# Tuning a nanobody against a cytochrome c domain protein

The target, a cytochrome c domain-containing protein from Oceanospirillales: MRKHCFFTASWLTLMVVGHAMAEDRPFSSDTPQLEDGKRVYRQYCASCHGTQGEGMPNWEEQNALGELPAPPHGPEGHTWKHSDAMLYRIIAEGWRDPWNKTDRLTMPAYQEVLAPSEIRDVVNYLKTLWTQEQRRHQADESIENPFPIQTGIPPE

The starting nanobody: EVQLVESGGGLVQPGGSLTLSCAASGSISSLKPLAWYRQAPGKKRELVAGIDSKGSTVYMDSVKGRFTISRDNAKNSVYLQMNSLRAEDTAVYYCAANEGRGSPFPDYWGQGTLVTVSS

Predicted starting complex, target first:
Amino acid sequence: MRKHCFFTASWLTLMVVGHAMAEDRPFSSDTPQLEDGKRVYRQYCASCHGTQGEGMPNWEEQNALGELPAPPHGPEGHTWKHSDAMLYRIIAEGWRDPWNKTDRLTMPAYQEVLAPSEIRDVVNYLKTLWTQEQRRHQADESIENPFPIQTGIPPE
Amino acid sequence: EVQLVESGGGLVQPGGSLTLSCAASGSISSLKPLAWYRQAPGKKRELVAGIDSKGSTVYMDSVKGRFTISRDNAKNSVYLQMNSLRAEDTAVYYCAANEGRGSPFPDYWGQGTLVTVSS
């Protein structure tokens, strides 16, 4: 279940207030949400980014089609430098490297396949691949650029 | 530690010209790819032009022939010459850089400089 909207239906039955619901930059590596993120990653992401987030071989060089291969998501890549909002947008909308010689989205769009909560869960799973310092940096980047409100894609 | 500082934005009439400058400082290498992005009100931020460390360039279609990106590796700077400006070019322009090759999505951004094209 998701961090906010618990939230309204259960809140009415619980009569519990107490959480400002600015939640979930937790470090924990074994929560149910992280298991959901890991499942989403294995099903939709690992075929391009590797089962351990290692990326494609020679990911820094254009291939024979003039396209950059899928980058790693681990400490050696650039993923940990981007805010929650940015990572969400890339997964939801896809991405094409402007230097690619083809017009296709080499990172496909997932907003028609994954629910907003599943996109958030996989981003949170990716954080388990980073060092503590990298997670801290990424959390700082996310202060002004959090995951979108329940209904939408991150603001631009 | 990387800093990107844009300058050169302003108000200009249609058909006019502006030159944007961006100085990179801190730990960023002069070999890193540099780019200009822009964001108009109500639109997504979009790549305008990019130049890598070897001088290879890319441009969005709507600016080809009007805009020229260049870099000065000795000054760790990138420039955008904007000619034949149109109202549709009105936007905040951002300098952006990648840490290194293999991730084309920018790792660092400047604060932006406003370009307004208006009669």

Residues are numbered sequentially along each chain, not by an antibody scheme. All structures here are predicted, and every binding outcome is computed from them rather than measured.

The site combines helical target residues, including His78, Lys81, Met86, Arg89 and Ile90, with loop residues such as His82, Trp95, Pro98 and Trp99. The binder's CDR3 reaches the helical part, while its CDR2 and nearby framework meet target Pro98 and Trp99.

## The CDR2 edge and the Met86 patch

The CDR2 mutation T57F is predicted to bind more weakly than the starting design. Binder Thr57 only grazes target Trp99, and with phenylalanine there the binder has no reliable placement, so contacts cannot explain the loss. Threonine stays.

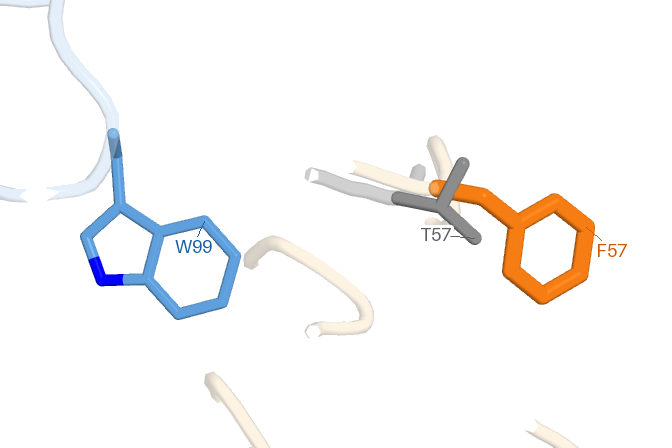
T57F beside target Trp99, with the old side chain in gray, the new one in orange and the target in blue. Dashes in these pictures mark polar contacts in a single prediction; some don't hold up in repeat predictions, and the text doesn't count them.

In CDR3, F105W is computed to be favorable and is carried forward. Binder Phe105 lies against target His82, Met86, Ile90 and Trp95. Tryptophan keeps His82 and Met86 and adds a backbone hydrogen bond to His82, which may outweigh the lost nonpolar contacts.

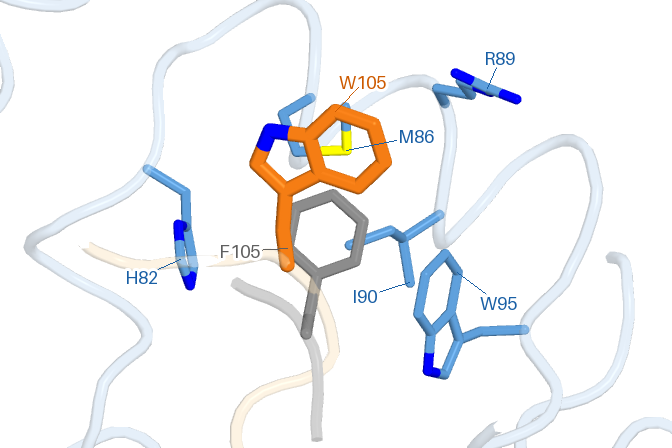
F105W among target His82, Met86, Arg89, Ile90 and Trp95.

## CDR3 around His78 and Lys81

Combining G50A, S103H and D107G gives a predicted loss, and none is kept. Binder Gly50 scarcely reaches target Trp99, but Ser103 hydrogen-bonds to target His82, and Asp107 bonds to target His78 and forms a salt bridge with Lys81. Removing these polar groups is a plausible cause, though the variant's placement is uncertain.

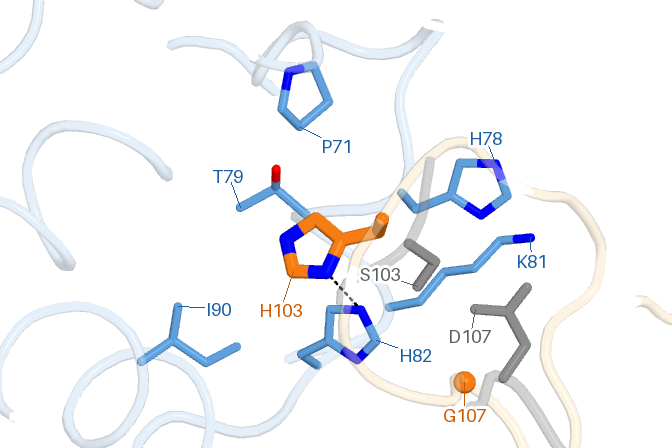
S103H and D107G near target His78, Lys81 and His82.

With G50Y, P104M and D107R, predicted affinity decreases sharply. In the best design so far, which stands, Pro104 rests on target Ile90 and Trp95. The variant yields no dependable complex. Arginine could repel target Lys81 and the other larger side chains could crowd the interface, but these effects cannot be separated.

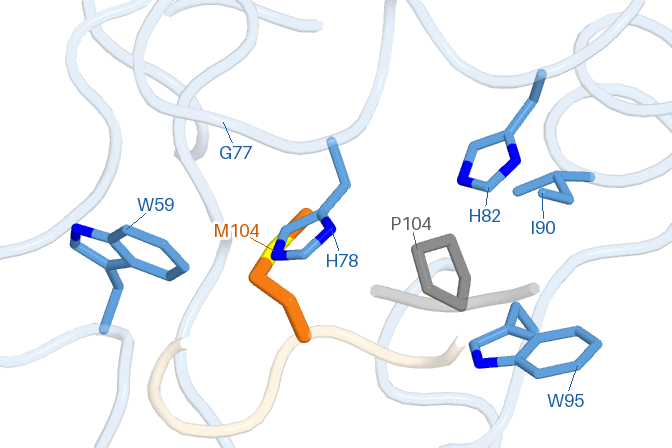
P104M, with the variant laid onto the earlier design's pose, near target His78, His82, Ile90 and Trp95.

R101K is computed to be unfavorable and is dropped. Binder Arg101 lies along target Glu60 and hydrogen-bonds to its backbone, with a further backbone bond to target His78. The lysine variant cannot be placed with confidence. Since lysine preserves the charge, arginine's reach and multiple hydrogen-bond donors probably matter.

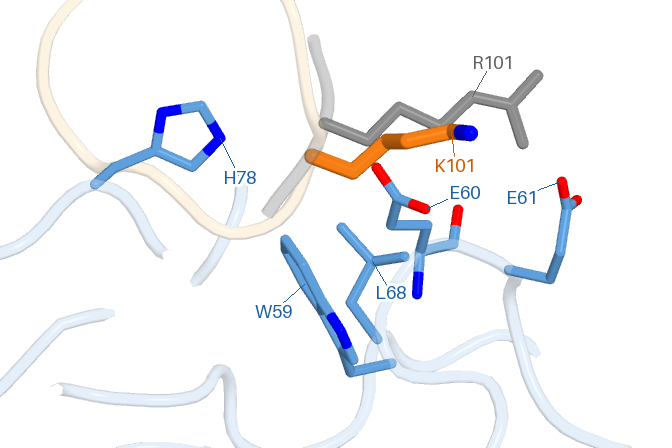
R101K near target Trp59, Glu60 and His78.

## The Trp99 loop and neighboring CDR3 contacts

The variant carrying P33Y, G50V and S103D is predicted to bind more tightly and becomes the best design so far. Binder Tyr33 retains proline's contact with target Trp99 and adds a hydrogen bond to Gln62. Binder Val50 supplies a nonpolar surface against target Pro98 and Trp99 that glycine lacks. Binder Asp103 still touches target His78 but loses serine's bond to His82.

Elsewhere, binder Ser56 gains a hydrogen bond to target Trp99, and binder Arg45 a backbone bond to target Arg89. A closer fit around Trp99 may explain the gain, though no single mutation can be credited.

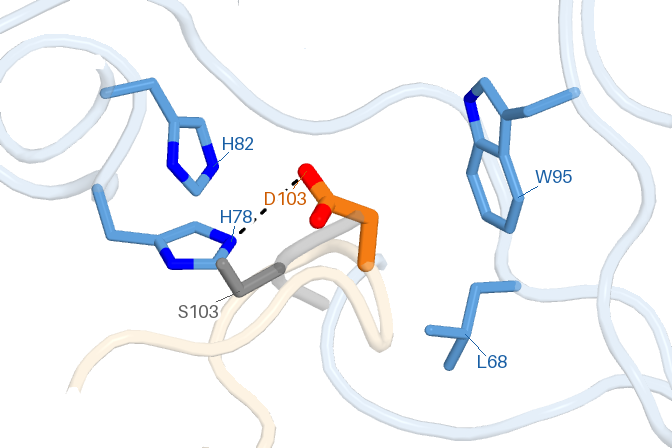
S103D among target Leu68, His78, His82 and Trp95.

S56E, P104Q and D107E together bring a large predicted loss and are discarded. Beforehand, binder Ser56 bonds to target Trp99, Pro104 lies against target Trp95, and Asp107 bonds to target His78. Longer, more flexible side chains may fit these places poorly, but there is no reliable model of the variant to confirm it.

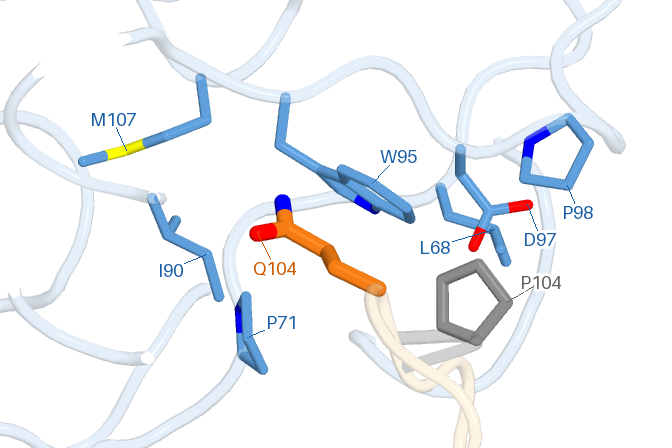
P104Q near target Ile90, Trp95, Asp97 and Pro98.

Predicted affinity increases with Y33V and G100S, and both are kept. Binder Val33 gives up tyrosine's bond to target Gln62 and only brushes Trp99. Position 100 stays marginal, with glycine near target Glu60 and serine near His78. Binder Arg101 gains contact with target Trp99, while framework contacts with target Arg89 disappear. These mixed changes do not clearly explain the gain.

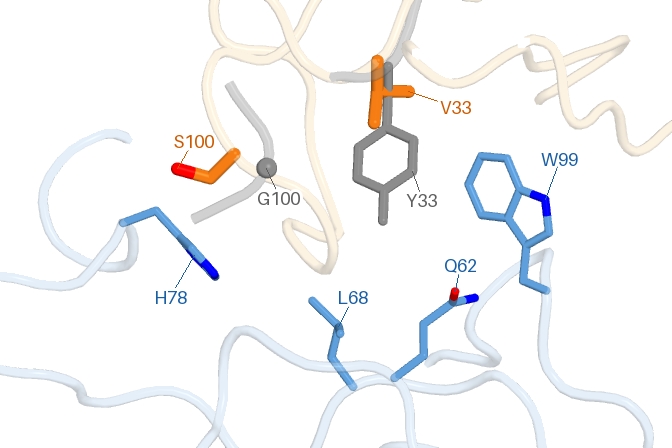
Y33V and G100S with target Gln62, Leu68, His78 and Trp99.

## The surface around His82, Met86 and Ile90

The reversion W105F is a predicted gain and joins the best design so far. Tryptophan's backbone bond to target His82 goes, but phenylalanine reaches target Arg89 and Ile90 as well as His82 and Met86. Salt bridges also change: binder Lys32 pairs with target Glu60 and binder Arg101 with target Asp97, while binder Lys44 releases target Glu93. The preference at 105 has reversed, suggesting that the favored ring depends on the surrounding mutations.

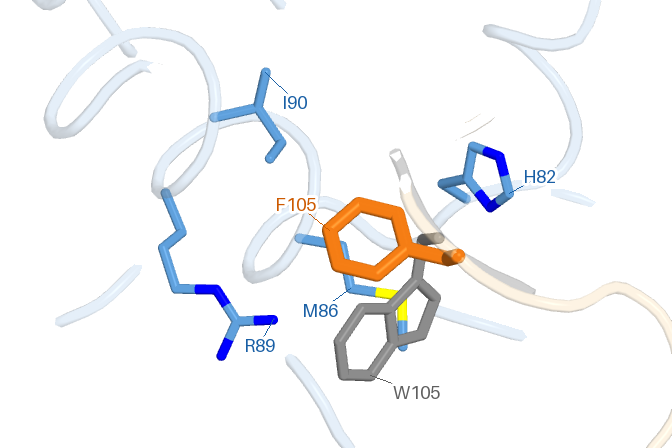
W105F against target His82, Met86, Arg89 and Ile90.

D103T is predicted to bind much more weakly, so aspartate stays. Binder Asp103 now touches target His78 and His82 and hydrogen-bonds to the latter. Threonine keeps only His78, and binder Lys32 loses its salt bridge. In this setting, a carboxylate appears better suited to the histidine pair than a branched, neutral side chain.

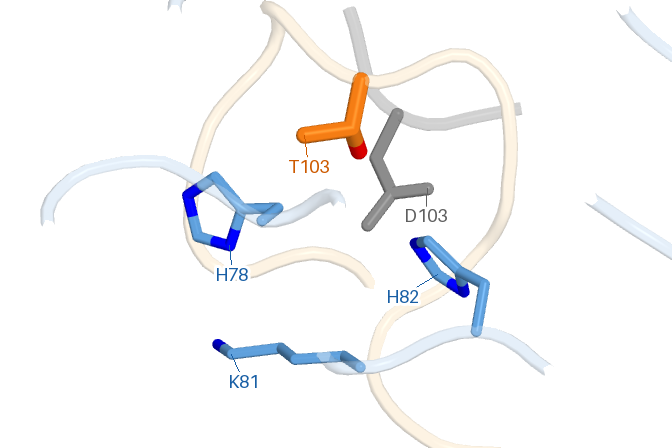
D103T beside target His78, Lys81 and His82.

The combination of I51V, S100G and P104D is computed to be strongly unfavorable and is set aside. Binder positions 51 and 100 hardly meet the target before or after. Binder Asp104, however, trades proline's contacts with target Ile90 and Trp95 for Leu68. A charged group probably suits that nonpolar surface poorly, although this mutation is not tested alone.

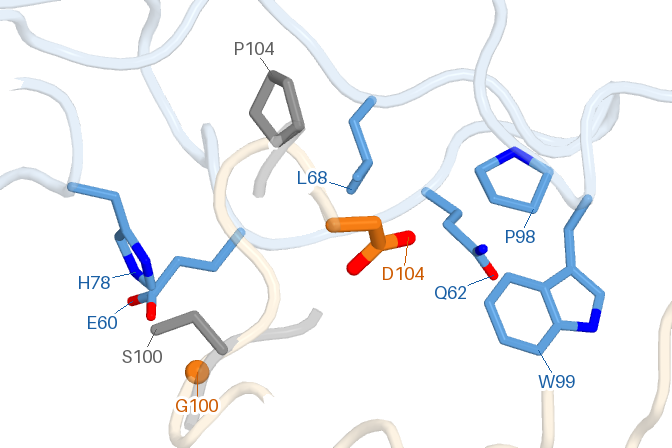
P104D and S100G, with the old binder laid onto the new pose, near target Glu60, Leu68, His78 and Trp99.

S56W with F105L produces a large predicted loss, and neither is retained. Binder Trp56 loses serine's hydrogen bond to target Trp99, and Leu105 keeps only target Met86 among phenylalanine's partners. Binder Arg101 also loses its links to target Gln62 and Asp97. Either the missing hydroxyl or the missing ring could be responsible.

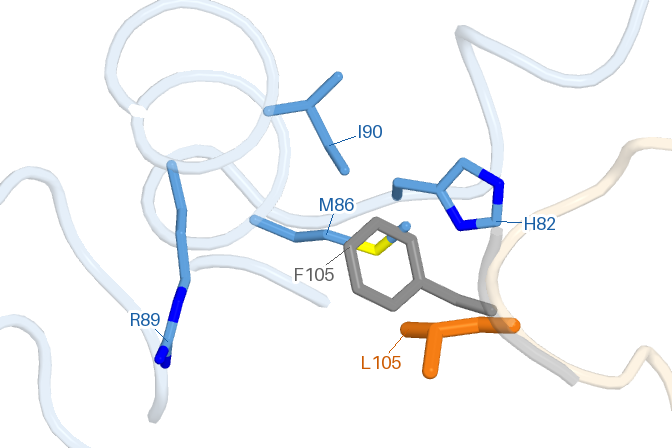
F105L with target His82, Met86, Arg89 and Ile90.

For V50S, I51Y and F105Y, predicted affinity decreases steeply, leaving the best design so far unchanged. Binder Ser50 largely loses valine's hold on target Pro98 and Trp99, and Tyr51 makes no lasting contact. Binder Tyr105 exchanges target Arg89 and Ile90 for Trp95. The whole binder shifts, and new salt bridges to target Glu61 apparently fail to compensate.

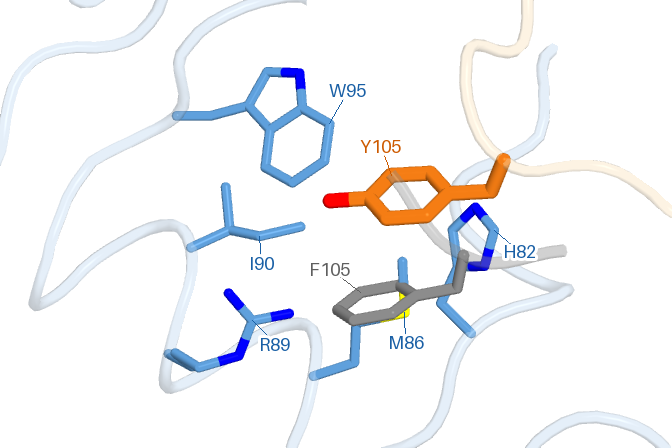
F105Y among target His82, Met86, Arg89, Ile90 and Trp95.

## The Lys81 rim and the CDR3 turn

D107Y is predicted to bind more weakly and is not adopted. Binder Asp107 forms a salt bridge with target Lys81, whereas tyrosine hydrogen-bonds to target His137. The charge pair seems the more valuable, though contacts also rearrange elsewhere, including the loss of binder Lys32's salt bridge.

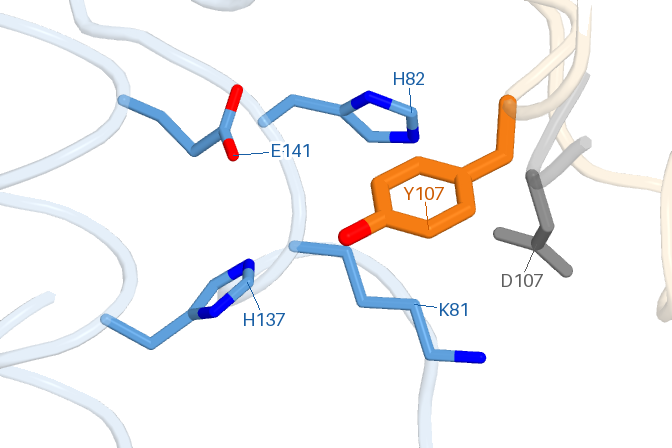
D107Y with target Lys81, His82, His137 and Glu141.

Together, V50F, I51F and P104F are computed to be highly unfavorable and are rejected. Binder Val50 fits against target Pro98 and Trp99, and binder Pro104 against target Ile90 and Trp95, while position 51 is peripheral. The variant has no trustworthy placement. The added rings are nonpolar but may be too bulky.

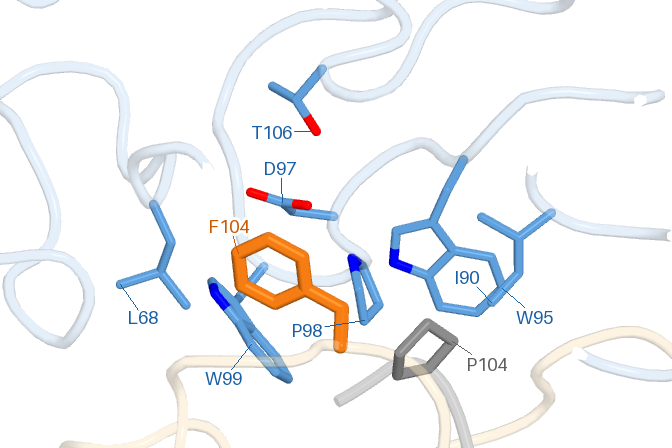
P104F near target Leu68, Ile90, Trp95 and Pro98.

E99D, G102D and D103N give a large predicted loss and are not kept. The shorter binder Asp99 loses glutamate's salt bridge to target Lys81, as does binder Asp107. Binder Asp102 meets target Trp59 and Pro71 where glycine made only light contacts, and Asn103 loses the bond to target His82. A side chain at 102 may distort the turn, but its effect is not isolated.

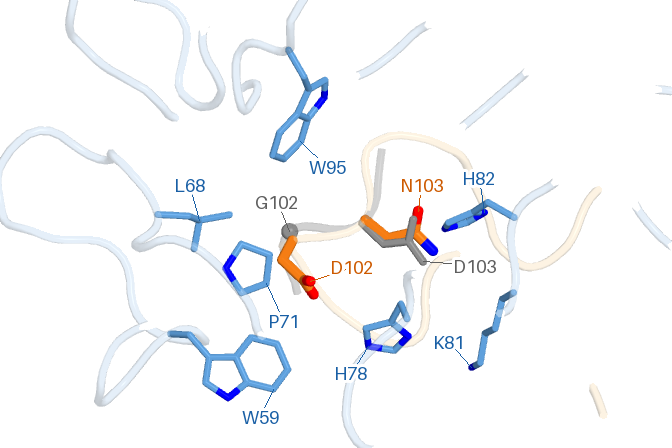
G102D and D103N with target Trp59, Pro71, His78, Lys81 and His82.

## The whole interface

The best design overall carries P33V, G50V, G100S and S103D. It is predicted to bind much more tightly than the start, with a confidently modelled interface.

Its sequence: EVQLVESGGGLVQPGGSLTLSCAASGSISSLKVLAWYRQAPGKKRELVAVIDSKGSTVYMDSVKGRFTISRDNAKNSVYLQMNSLRAEDTAVYYCAANESRGDPFPDYWGQGTLVTVSS

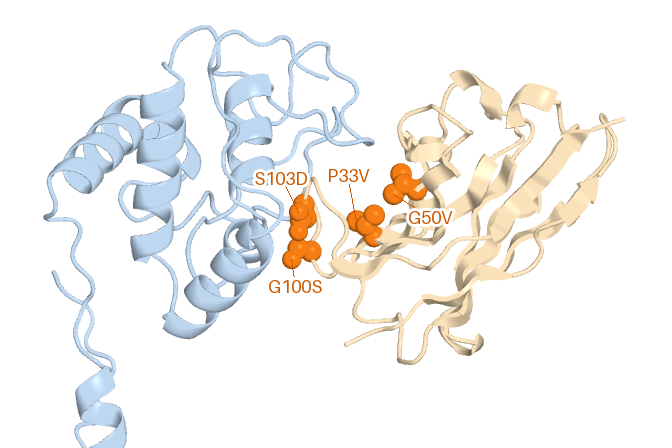
The final complex, with the target in pale blue, the binder in pale orange and side chains that differ from the start as orange spheres.

The predictions favor a binder centered on CDR3: aspartate at 103 for target His78 and His82, proline at 104 for target Ile90 and Trp95, and an aromatic ring at 105 over target Met86, with phenylalanine preferred in the final setting. Around this core, binder Glu99 and Asp107 pair with target Lys81, binder Arg101 links target Glu60, Gln62 and Asp97, and binder Lys32 pairs with target Glu60. Target Pro98 and Trp99 are met by modest side chains, binder Val33, Val50 and Val58, with a hydrogen bond from Ser56.

Single mutations argue against phenylalanine at 57, lysine at 101, threonine at 103 and tyrosine at 107. More tentatively, since the evidence comes from combined mutations, the predictions also disfavor replacing Pro104, enlarging Ser56 or placing an aromatic ring at 50.